# A nanobody against a helical patch of a LysR regulator

A glutamate sat at the heart of this site, on a helix that also offered a small alanine and an isoleucine, with an arginine and an aspartate on another helical stretch nearby. The target was a LysR family transcriptional regulator from Enterobacterales, possibly a single domain of it, and the binder was a 126-residue nanobody. All structures here were modeled, so every effect on binding is a prediction rather than a measurement.

Target sequence: MLANLEVKWLYDVIALEESRSFTLAAKARNISQSSFSRRIQSLEASLGFSIFDRSANPLQLTNRGKIFVGYARNMLDDMDFSDQPY

Starting nanobody: QVQLVESGGGLVQAGDSLRLSCAASGRPGRYNVIAWFRQAPGKEREFVAAIFRYTNIAYYADSVRGRFTISKDNAKNTVNLRMNSLKSEDTAIYYCAAGQGSGIDKLYLPADYNYWGQGTQVTVSS

The predicted pose of the binder on its target:
Amino acid sequence: MLANLEVKWLYDVIALEESRSFTLAAKARNISQSSFSRRIQSLEASLGFSIFDRSANPLQLTNRGKIFVGYARNMLDDMDFSDQPY
Amino acid sequence: QVQLVESGGGLVQAGDSLRLSCAASGRPGRYNVIAWFRQAPGKEREFVAAIFRYTNIAYYADSVRGRFTISKDNAKNTVNLRMNSLKSEDTAIYYCAAGQGSGIDKLYLPADYNYWGQGTQVTVSS
């Protein structure tokens, strides 16, 4: 059970999927690469499975990771997160 | 359905700058990426630049890297392409496209995109 899932983790995994690079994803999320990596590791520990296959170059998602990111995008869409400034 | 309308095309001289805009209407959840493609006479559509919806991560064709900048204006729900240092080789119809791609695997080909605007002409004279 993901009792402490945070919205920031949804944006983190999407940024890593889109860039396939911890360095570029961390830059997109405006945090250090080491902090970003720890946040991904903490999320995967909470889920009980890996989202990313770190052995692949370029970085790839695991099969469970692809499913999770799909749910992450659906959750953001359903929450109607307006990116519009006001 | 996502509907896309391009604007900002025109006739300019080599070395000039131009800004294209793509106004997106419809529900944001129907796309993950907005891209610009261009088509010169007698050629196939080619990738120019793309920007992702949630993260603003951007990718560029090598031929435009350093000269063009893709960005989002969330207040106006538009995606802009600022084109600096224009060359005659940049003459083309520029198309805005929206797709479901989530990374580099489905980014660079017209077939990766589901929705297309009607295009705006950019002509760069010597």

Residues are numbered sequentially along each chain, without an antibody numbering scheme.

The starting nanobody leaned on CDR2. Its Phe52, Thr55 and Tyr59 gathered around that glutamate, the target's Glu18, while Ile57 rested on the target's Ala15 and Ala28. Arg53 and Tyr54 both engaged the target's Asp77. From CDR1, Asn32 hydrogen-bonded to target Arg73, and from CDR3, Ser102 and Asp105 reached target Glu17 and Arg20, respectively.

Each design was made from, and compared with, the best so far, called the reference. Edits always refer to nanobody residues.

## CDR2 around the target's Glu18

Modeling suggested that, with Phe52→Leu/Ser102→Asn, the nanobody retained about the same affinity. Leu52 packed on the target's Glu18 as the phenylalanine had. Asn102 traded serine's hydrogen bond to target Glu17 for packing against it, and its backbone bonded to target Arg20. Elsewhere, CDR2 gained backbone hydrogen bonds to Glu18 but lost contact with the target's Ile14 and Ala28. Gains and losses may have cancelled, and the starting design remained the reference.

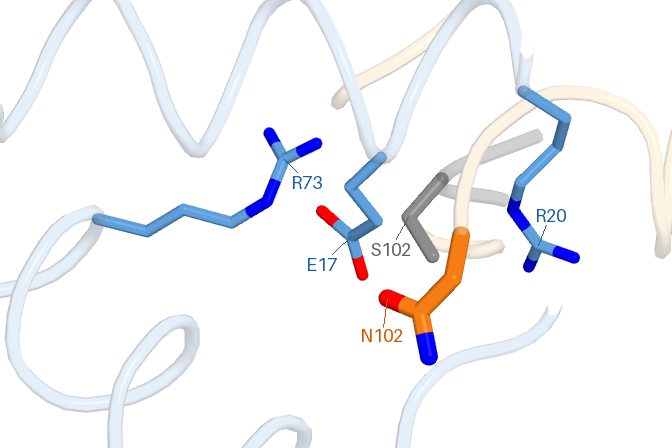
The Ser102→Asn edit beside target Glu17, Arg20 and Arg73, with the old side chain in gray, the new one in orange and target residues in blue. Throughout, dashed lines are the polar contacts of just the one model drawn; a bond that most other predictions lack is treated as absent in the text.

Phe52→Ala was evaluated alone, and it gave a looser predicted binder than the reference. Ala52 still touched the target's Glu18, but the pose shifted: Thr55 left target Ile14, and Ile57 moved from target Ala15 toward Ser19. A methyl group was probably too small to hold the loop in place, and the edit was dropped.

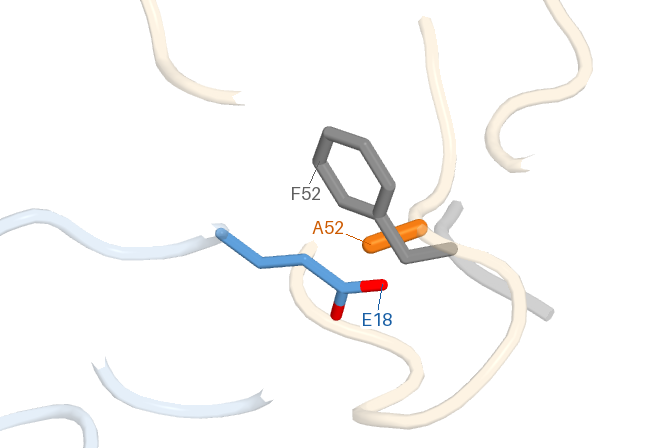
The Phe52→Ala edit beside target Glu18.

With Phe52→Leu/Ile57→Thr in place, the nanobody was expected to bind worse. No reliable pose emerged, so the new contacts could not be read. Because Leu52 had been tolerated in another pairing, suspicion fell on Thr57, which put a shorter, polar side chain where isoleucine had covered the target's Ala15 and Ala28. Neither edit was kept.

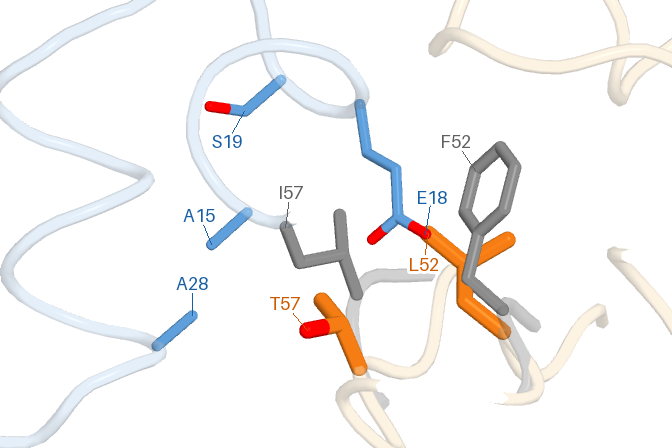
The Phe52→Leu/Ile57→Thr edits near target Ala15, Glu18, Ser19 and Ala28.

Benchmarked against the reference, Phe52→Leu/Tyr54→Ala ranked far lower for predicted binding and was discarded. Again the model could not settle on a pose. Tyr54 had packed on the target's Tyr11 and Leu76 and hydrogen-bonded to its Asp77. Alanine offered neither the reach nor a polar group, and shrinking two aromatic residues at once may have hollowed out the loop's binding face.

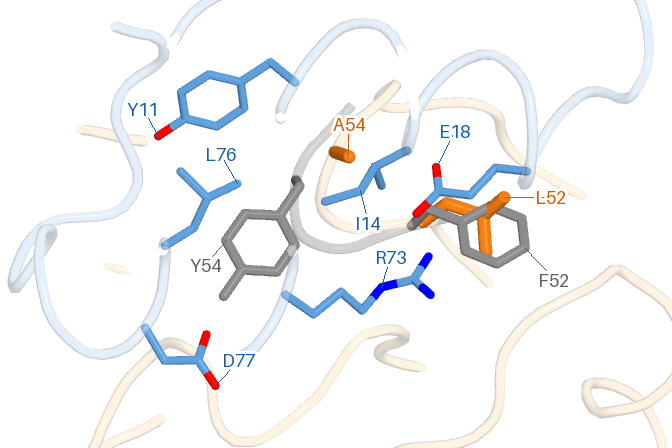
The Phe52→Leu/Tyr54→Ala edits near target Tyr11, Glu18, Leu76 and Asp77.

## CDR3 and the target's Glu17 to Arg20 stretch

When Ile104→Arg/Asp105→Pro went into the nanobody, predicted affinity fell. Ile104 had only grazed the target's Glu18, while Asp105 had formed a salt bridge with its Arg20. Neither replacement made a lasting contact, and the pose shifted, breaking Asn32's hydrogen bond to target Arg73. Adding positive charge near Arg20 and stiffening the loop with proline were both possible causes. The reference stood.

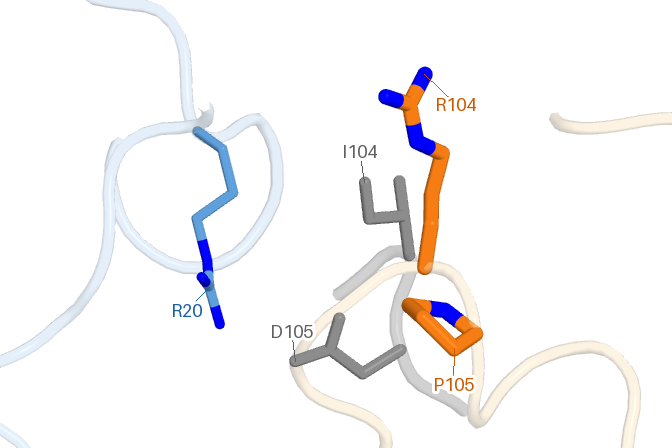
The Ile104→Arg/Asp105→Pro edits near target Arg20.

With the reference as the baseline, Phe52→Tyr/Gly103→Asp lowered predicted affinity. There was no dependable pose to inspect. Gly103 had lain just within reach of the target's Glu17 and Glu18, so an aspartate there may have been repelled, though the extra hydroxyl at position 52 could also have interfered. Both edits were set aside.

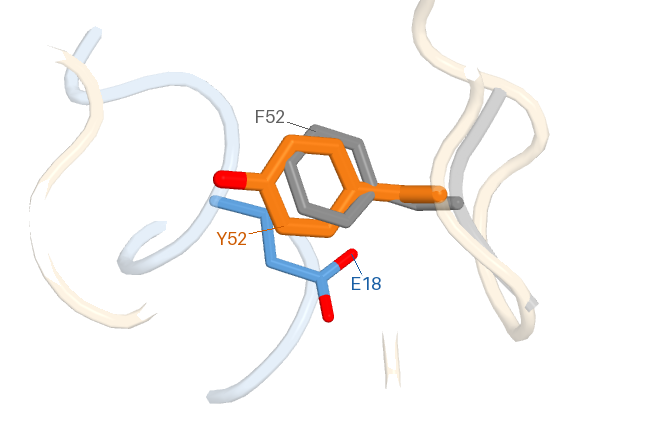
The Phe52→Tyr edit beside target Glu18.

## The flanks of CDR2

Modeling suggested that, upon Tyr54→His/Tyr59→Phe, the nanobody gained affinity. His54 kept the packing on target Leu76 and the hydrogen bond to Asp77, but no longer reached Tyr11. Phe59, lacking tyrosine's hydroxyl, gave up the bond to the backbone of target Glu18 and packed on Ser19. Asn32 also lost its hydrogen bond to target Arg73. These contacts did not readily explain the gain, and neither edit could take sole credit. The pair became the new reference.

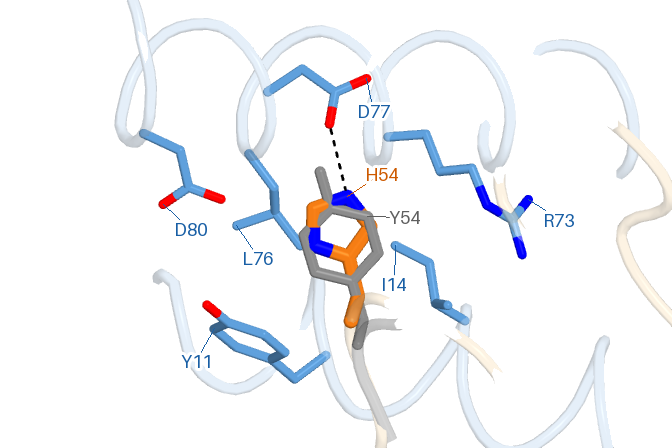
The Tyr54→His edit among target Tyr11, Arg73, Leu76 and Asp77.

The next design carried Ile57→Ala, and it was predicted to be a looser binder than the reference. Ala57 lost hold of the target's Ala15 and Ala28 and merely brushed Glu18. Ile104 picked up contacts with target Glu18 and Ser19, apparently not enough to compensate. Two alanines offer little surface of their own, so the nanobody probably had to supply the nonpolar bulk. Isoleucine stayed.

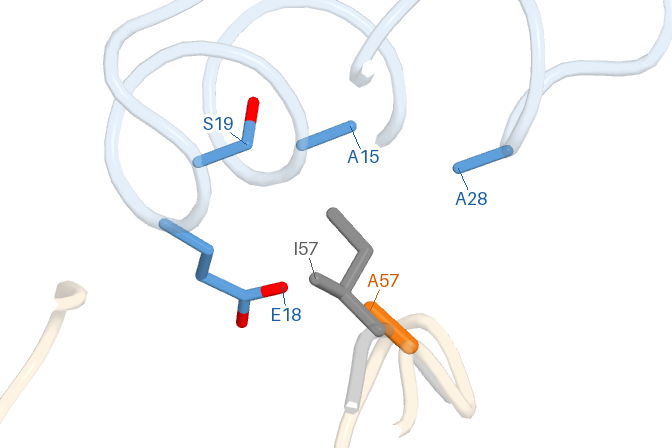
The Ile57→Ala edit near target Ala15, Glu18, Ser19 and Ala28.

## Where CDR2 and CDR3 met the target together

With Phe59→Trp/Gly103→Phe in place, the nanobody was expected to bind better. Trp59 left the target's Ser19 and only skimmed Leu24, whereas Phe103 packed on target Glu18 and Arg20, which glycine had no side chain to do. The pose shifted, and Ile104 formed a backbone-to-backbone hydrogen bond with Glu18 while Asp105 lost its salt bridge to Arg20.

A ring lying against the carbon stems of charged side chains was a plausible source of the gain, although the edits were not separated. Both were carried forward.

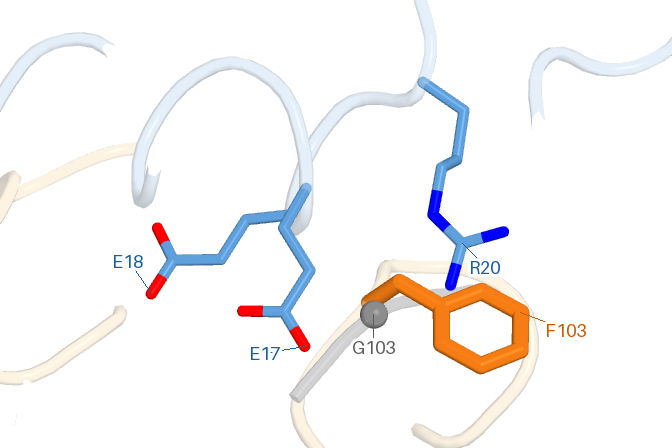
The Gly103→Phe edit beside target Glu17, Glu18 and Arg20.

## The target's Arg73 and Asp77

Compared with that reference, His54→Leu ranked higher for predicted binding. Histidine had packed on the target's Leu76 and Asp77 and hydrogen-bonded to the latter. In a shifted pose, leucine packed on target Arg73, which Asn32 no longer packed against. This lone edit showed that the model did not need a hydrogen bond from position 54, perhaps because leucine fitted well along arginine's nonpolar stem. Leu54 joined the reference.

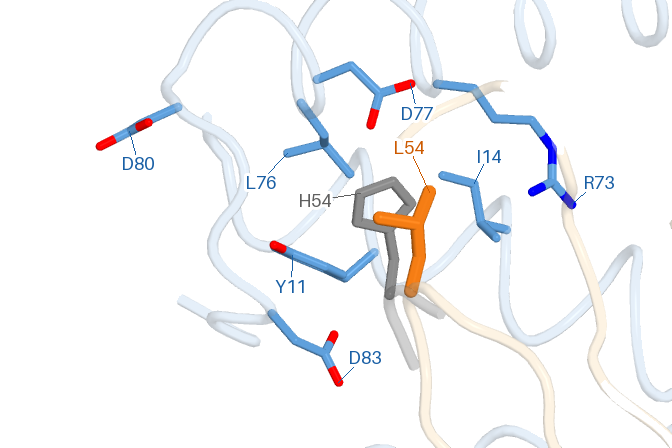
The His54→Leu edit among target Arg73, Leu76 and Asp77.

When Asn32→Trp/Phe103→Asp was introduced, predicted affinity fell sharply. Trp32 replaced a hydrogen bond to target Arg73 with packing on Arg73 and Asp77, while Asp103 made none of phenylalanine's contacts. The pose moved, and although the nanobody's Arg30 gained a salt bridge to target Asp78, Ser102 and Ile104 lost their hydrogen bonds to the target. Aspartate at 103 had now appeared in two weaker designs, consistent with repulsion from the target's glutamates, but never alone. The pair was rejected.

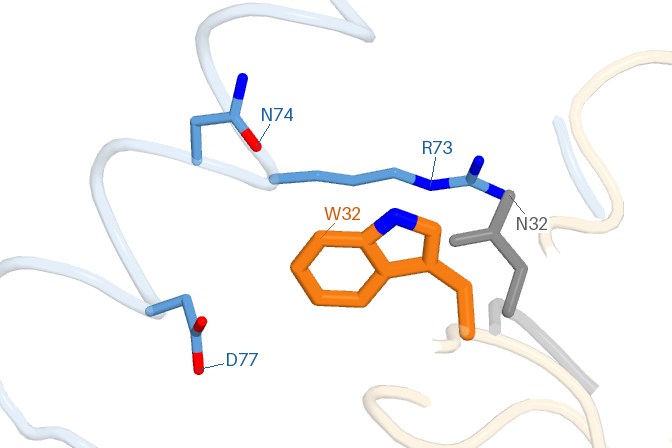
The Asn32→Trp edit beside target Arg73, Asn74 and Asp77.

## The rim of the target's Glu17 and Glu18

Relative to the reference, Phe52→Arg/Ile104→Tyr lowered predicted affinity by a wide margin, and no credible pose was found. The nanobody's Phe52 had packed on target Glu18, and Ile104 had bonded to that residue's backbone and packed on Ser19. Arginine might seem a natural partner for glutamate, but any attraction was evidently insufficient. Lost nonpolar packing or crowding by tyrosine could have been responsible, and neither edit survived.

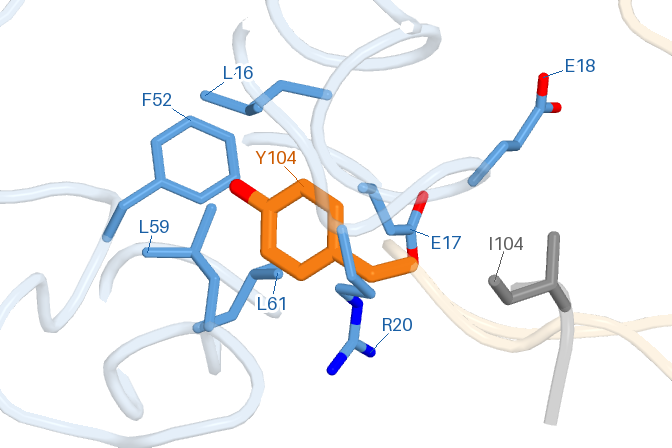
The Ile104→Tyr edit, laid onto the earlier design's pose, near target Leu16, Glu17, Glu18 and Arg20.

Modeling suggested that Pro28→Thr/Ser102→Asn gave the nanobody greater affinity. Position 28 made no consistent target contact before or after. Asn102 preserved the hydrogen bond to target Glu17 and added packing against it, while Phe103 slipped off target Glu18. The longer amide may have fitted Glu17 better, but Asn102 had earlier been part of a neutral pair, and removing proline could have acted indirectly through CDR1. Both edits entered the reference.

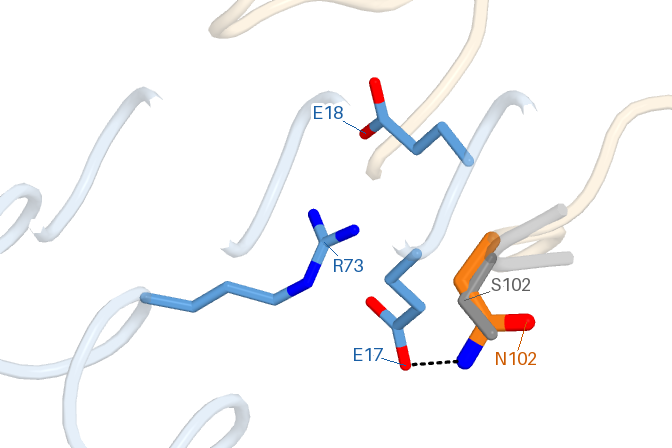
The Ser102→Asn edit beside target Glu17, Glu18 and Arg73.

Leu54→Ile/Asn102→Met was evaluated next, and the result was a looser predicted binder. Ile54 packed on the target's Tyr11 and Ile14 rather than Arg73. Met102 took up Arg73 but abandoned Glu17, having no side-chain hydrogen-bond donor to offer it. Even a restored salt bridge between Asp105 and target Arg20 did not make up the difference. Either the changed branching or the lost polar contact may have mattered, and the reference was unchanged.

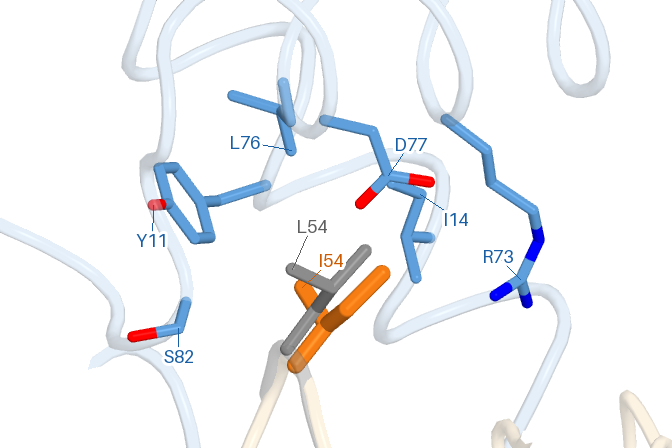
The Leu54→Ile edit among target Tyr11, Ile14, Arg73 and Leu76.

## The target's Ala15 and Ala28

With Asn32→Ser/Ile57→Glu in place, the nanobody was expected to bind far worse, and the model gave no trustworthy pose. Serine may have been too short to keep the hydrogen bond to target Arg73. Glutamate brought negative charge to a nonpolar patch close to the target's Glu18, a likely mismatch. The pair was not adopted.

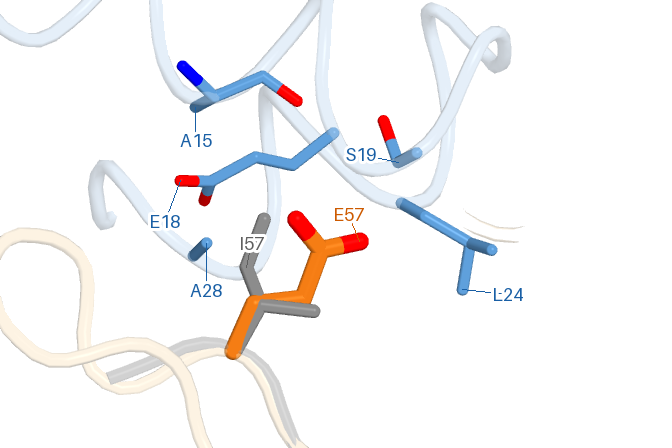
The Ile57→Glu edit, laid onto the earlier design's pose, near target Ala15, Glu18, Leu24 and Ala28.

Measured against the reference in the model, Ile57→Tyr also ranked far lower for predicted binding. Tyr57 still reached the target's Ala28 but exchanged Ala15 for Ser19, and Thr55 added packing on target Glu18. That modest change in contacts did not fully explain so large a drop. Together with the alanine result, it suggested that shape mattered here as well as bulk, and isoleucine was retained.

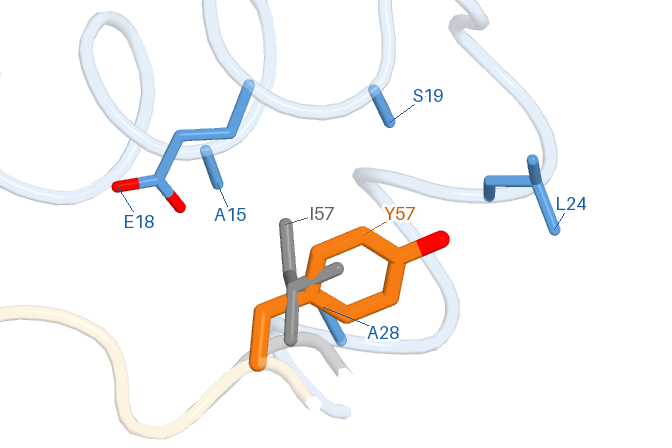
The Ile57→Tyr edit near target Ala15, Ser19, Leu24 and Ala28.

## What this target wanted

The best design was the reference established by Pro28→Thr/Ser102→Asn. Relative to the start it carried Pro28→Thr/Tyr54→Leu/Tyr59→Trp/Ser102→Asn/Gly103→Phe, and it ranked far higher for predicted binding, with a confidently modeled interface.

Final nanobody: QVQLVESGGGLVQAGDSLRLSCAASGRTGRYNVIAWFRQAPGKEREFVAAIFRLTNIAWYADSVRGRFTISKDNAKNTVNLRMNSLKSEDTAIYYCAAGQGNFIDKLYLPADYNYWGQGTQVTVSS

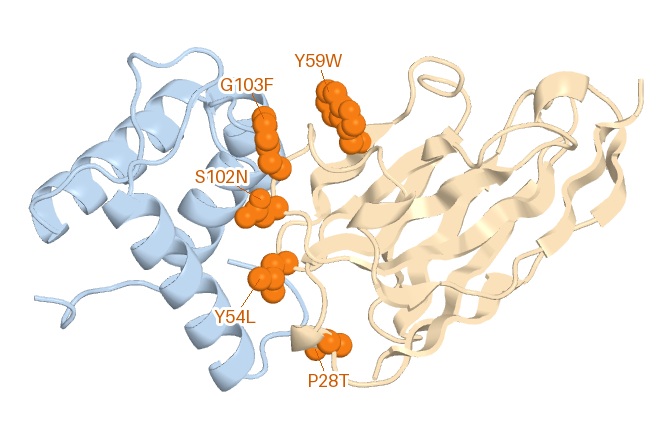
The whole final complex, with the target in pale blue, the nanobody in pale orange and the side chains that differ from the start as orange spheres.

The predictions favored a CDR2 that set nonpolar side chains against the target's helices: Phe52 on Glu18, Leu54 on Arg73, and Ile57 over Ala15 and Ala28. Thr55 covered the target's Ile14 and Ala15 and hydrogen-bonded to Glu18, while Arg53 paired with target Asp77, though neither nanobody residue was varied. In CDR1, the small polar Asn32 bonded to target Arg73.

In CDR3, they favored a hydrogen-bond donor at 102 for the target's Glu17, an aromatic ring at 103 against its Arg20, and Ile104 bonding through its backbone to Glu18. The Asp105 salt bridge was dispensable, and Thr28 and Trp59 came along without clear interface roles.

The predictions most clearly disfavored shrinking position 52 to alanine and replacing Ile57 with a tiny or aromatic residue. With less certainty, because the edits came in pairs, they also argued against alanine at 54, polar residues at 57, aspartate at 103 and arginine at 52 or 104. Charged as this site was, the modeled gains came without adding any charged residue to the nanobody.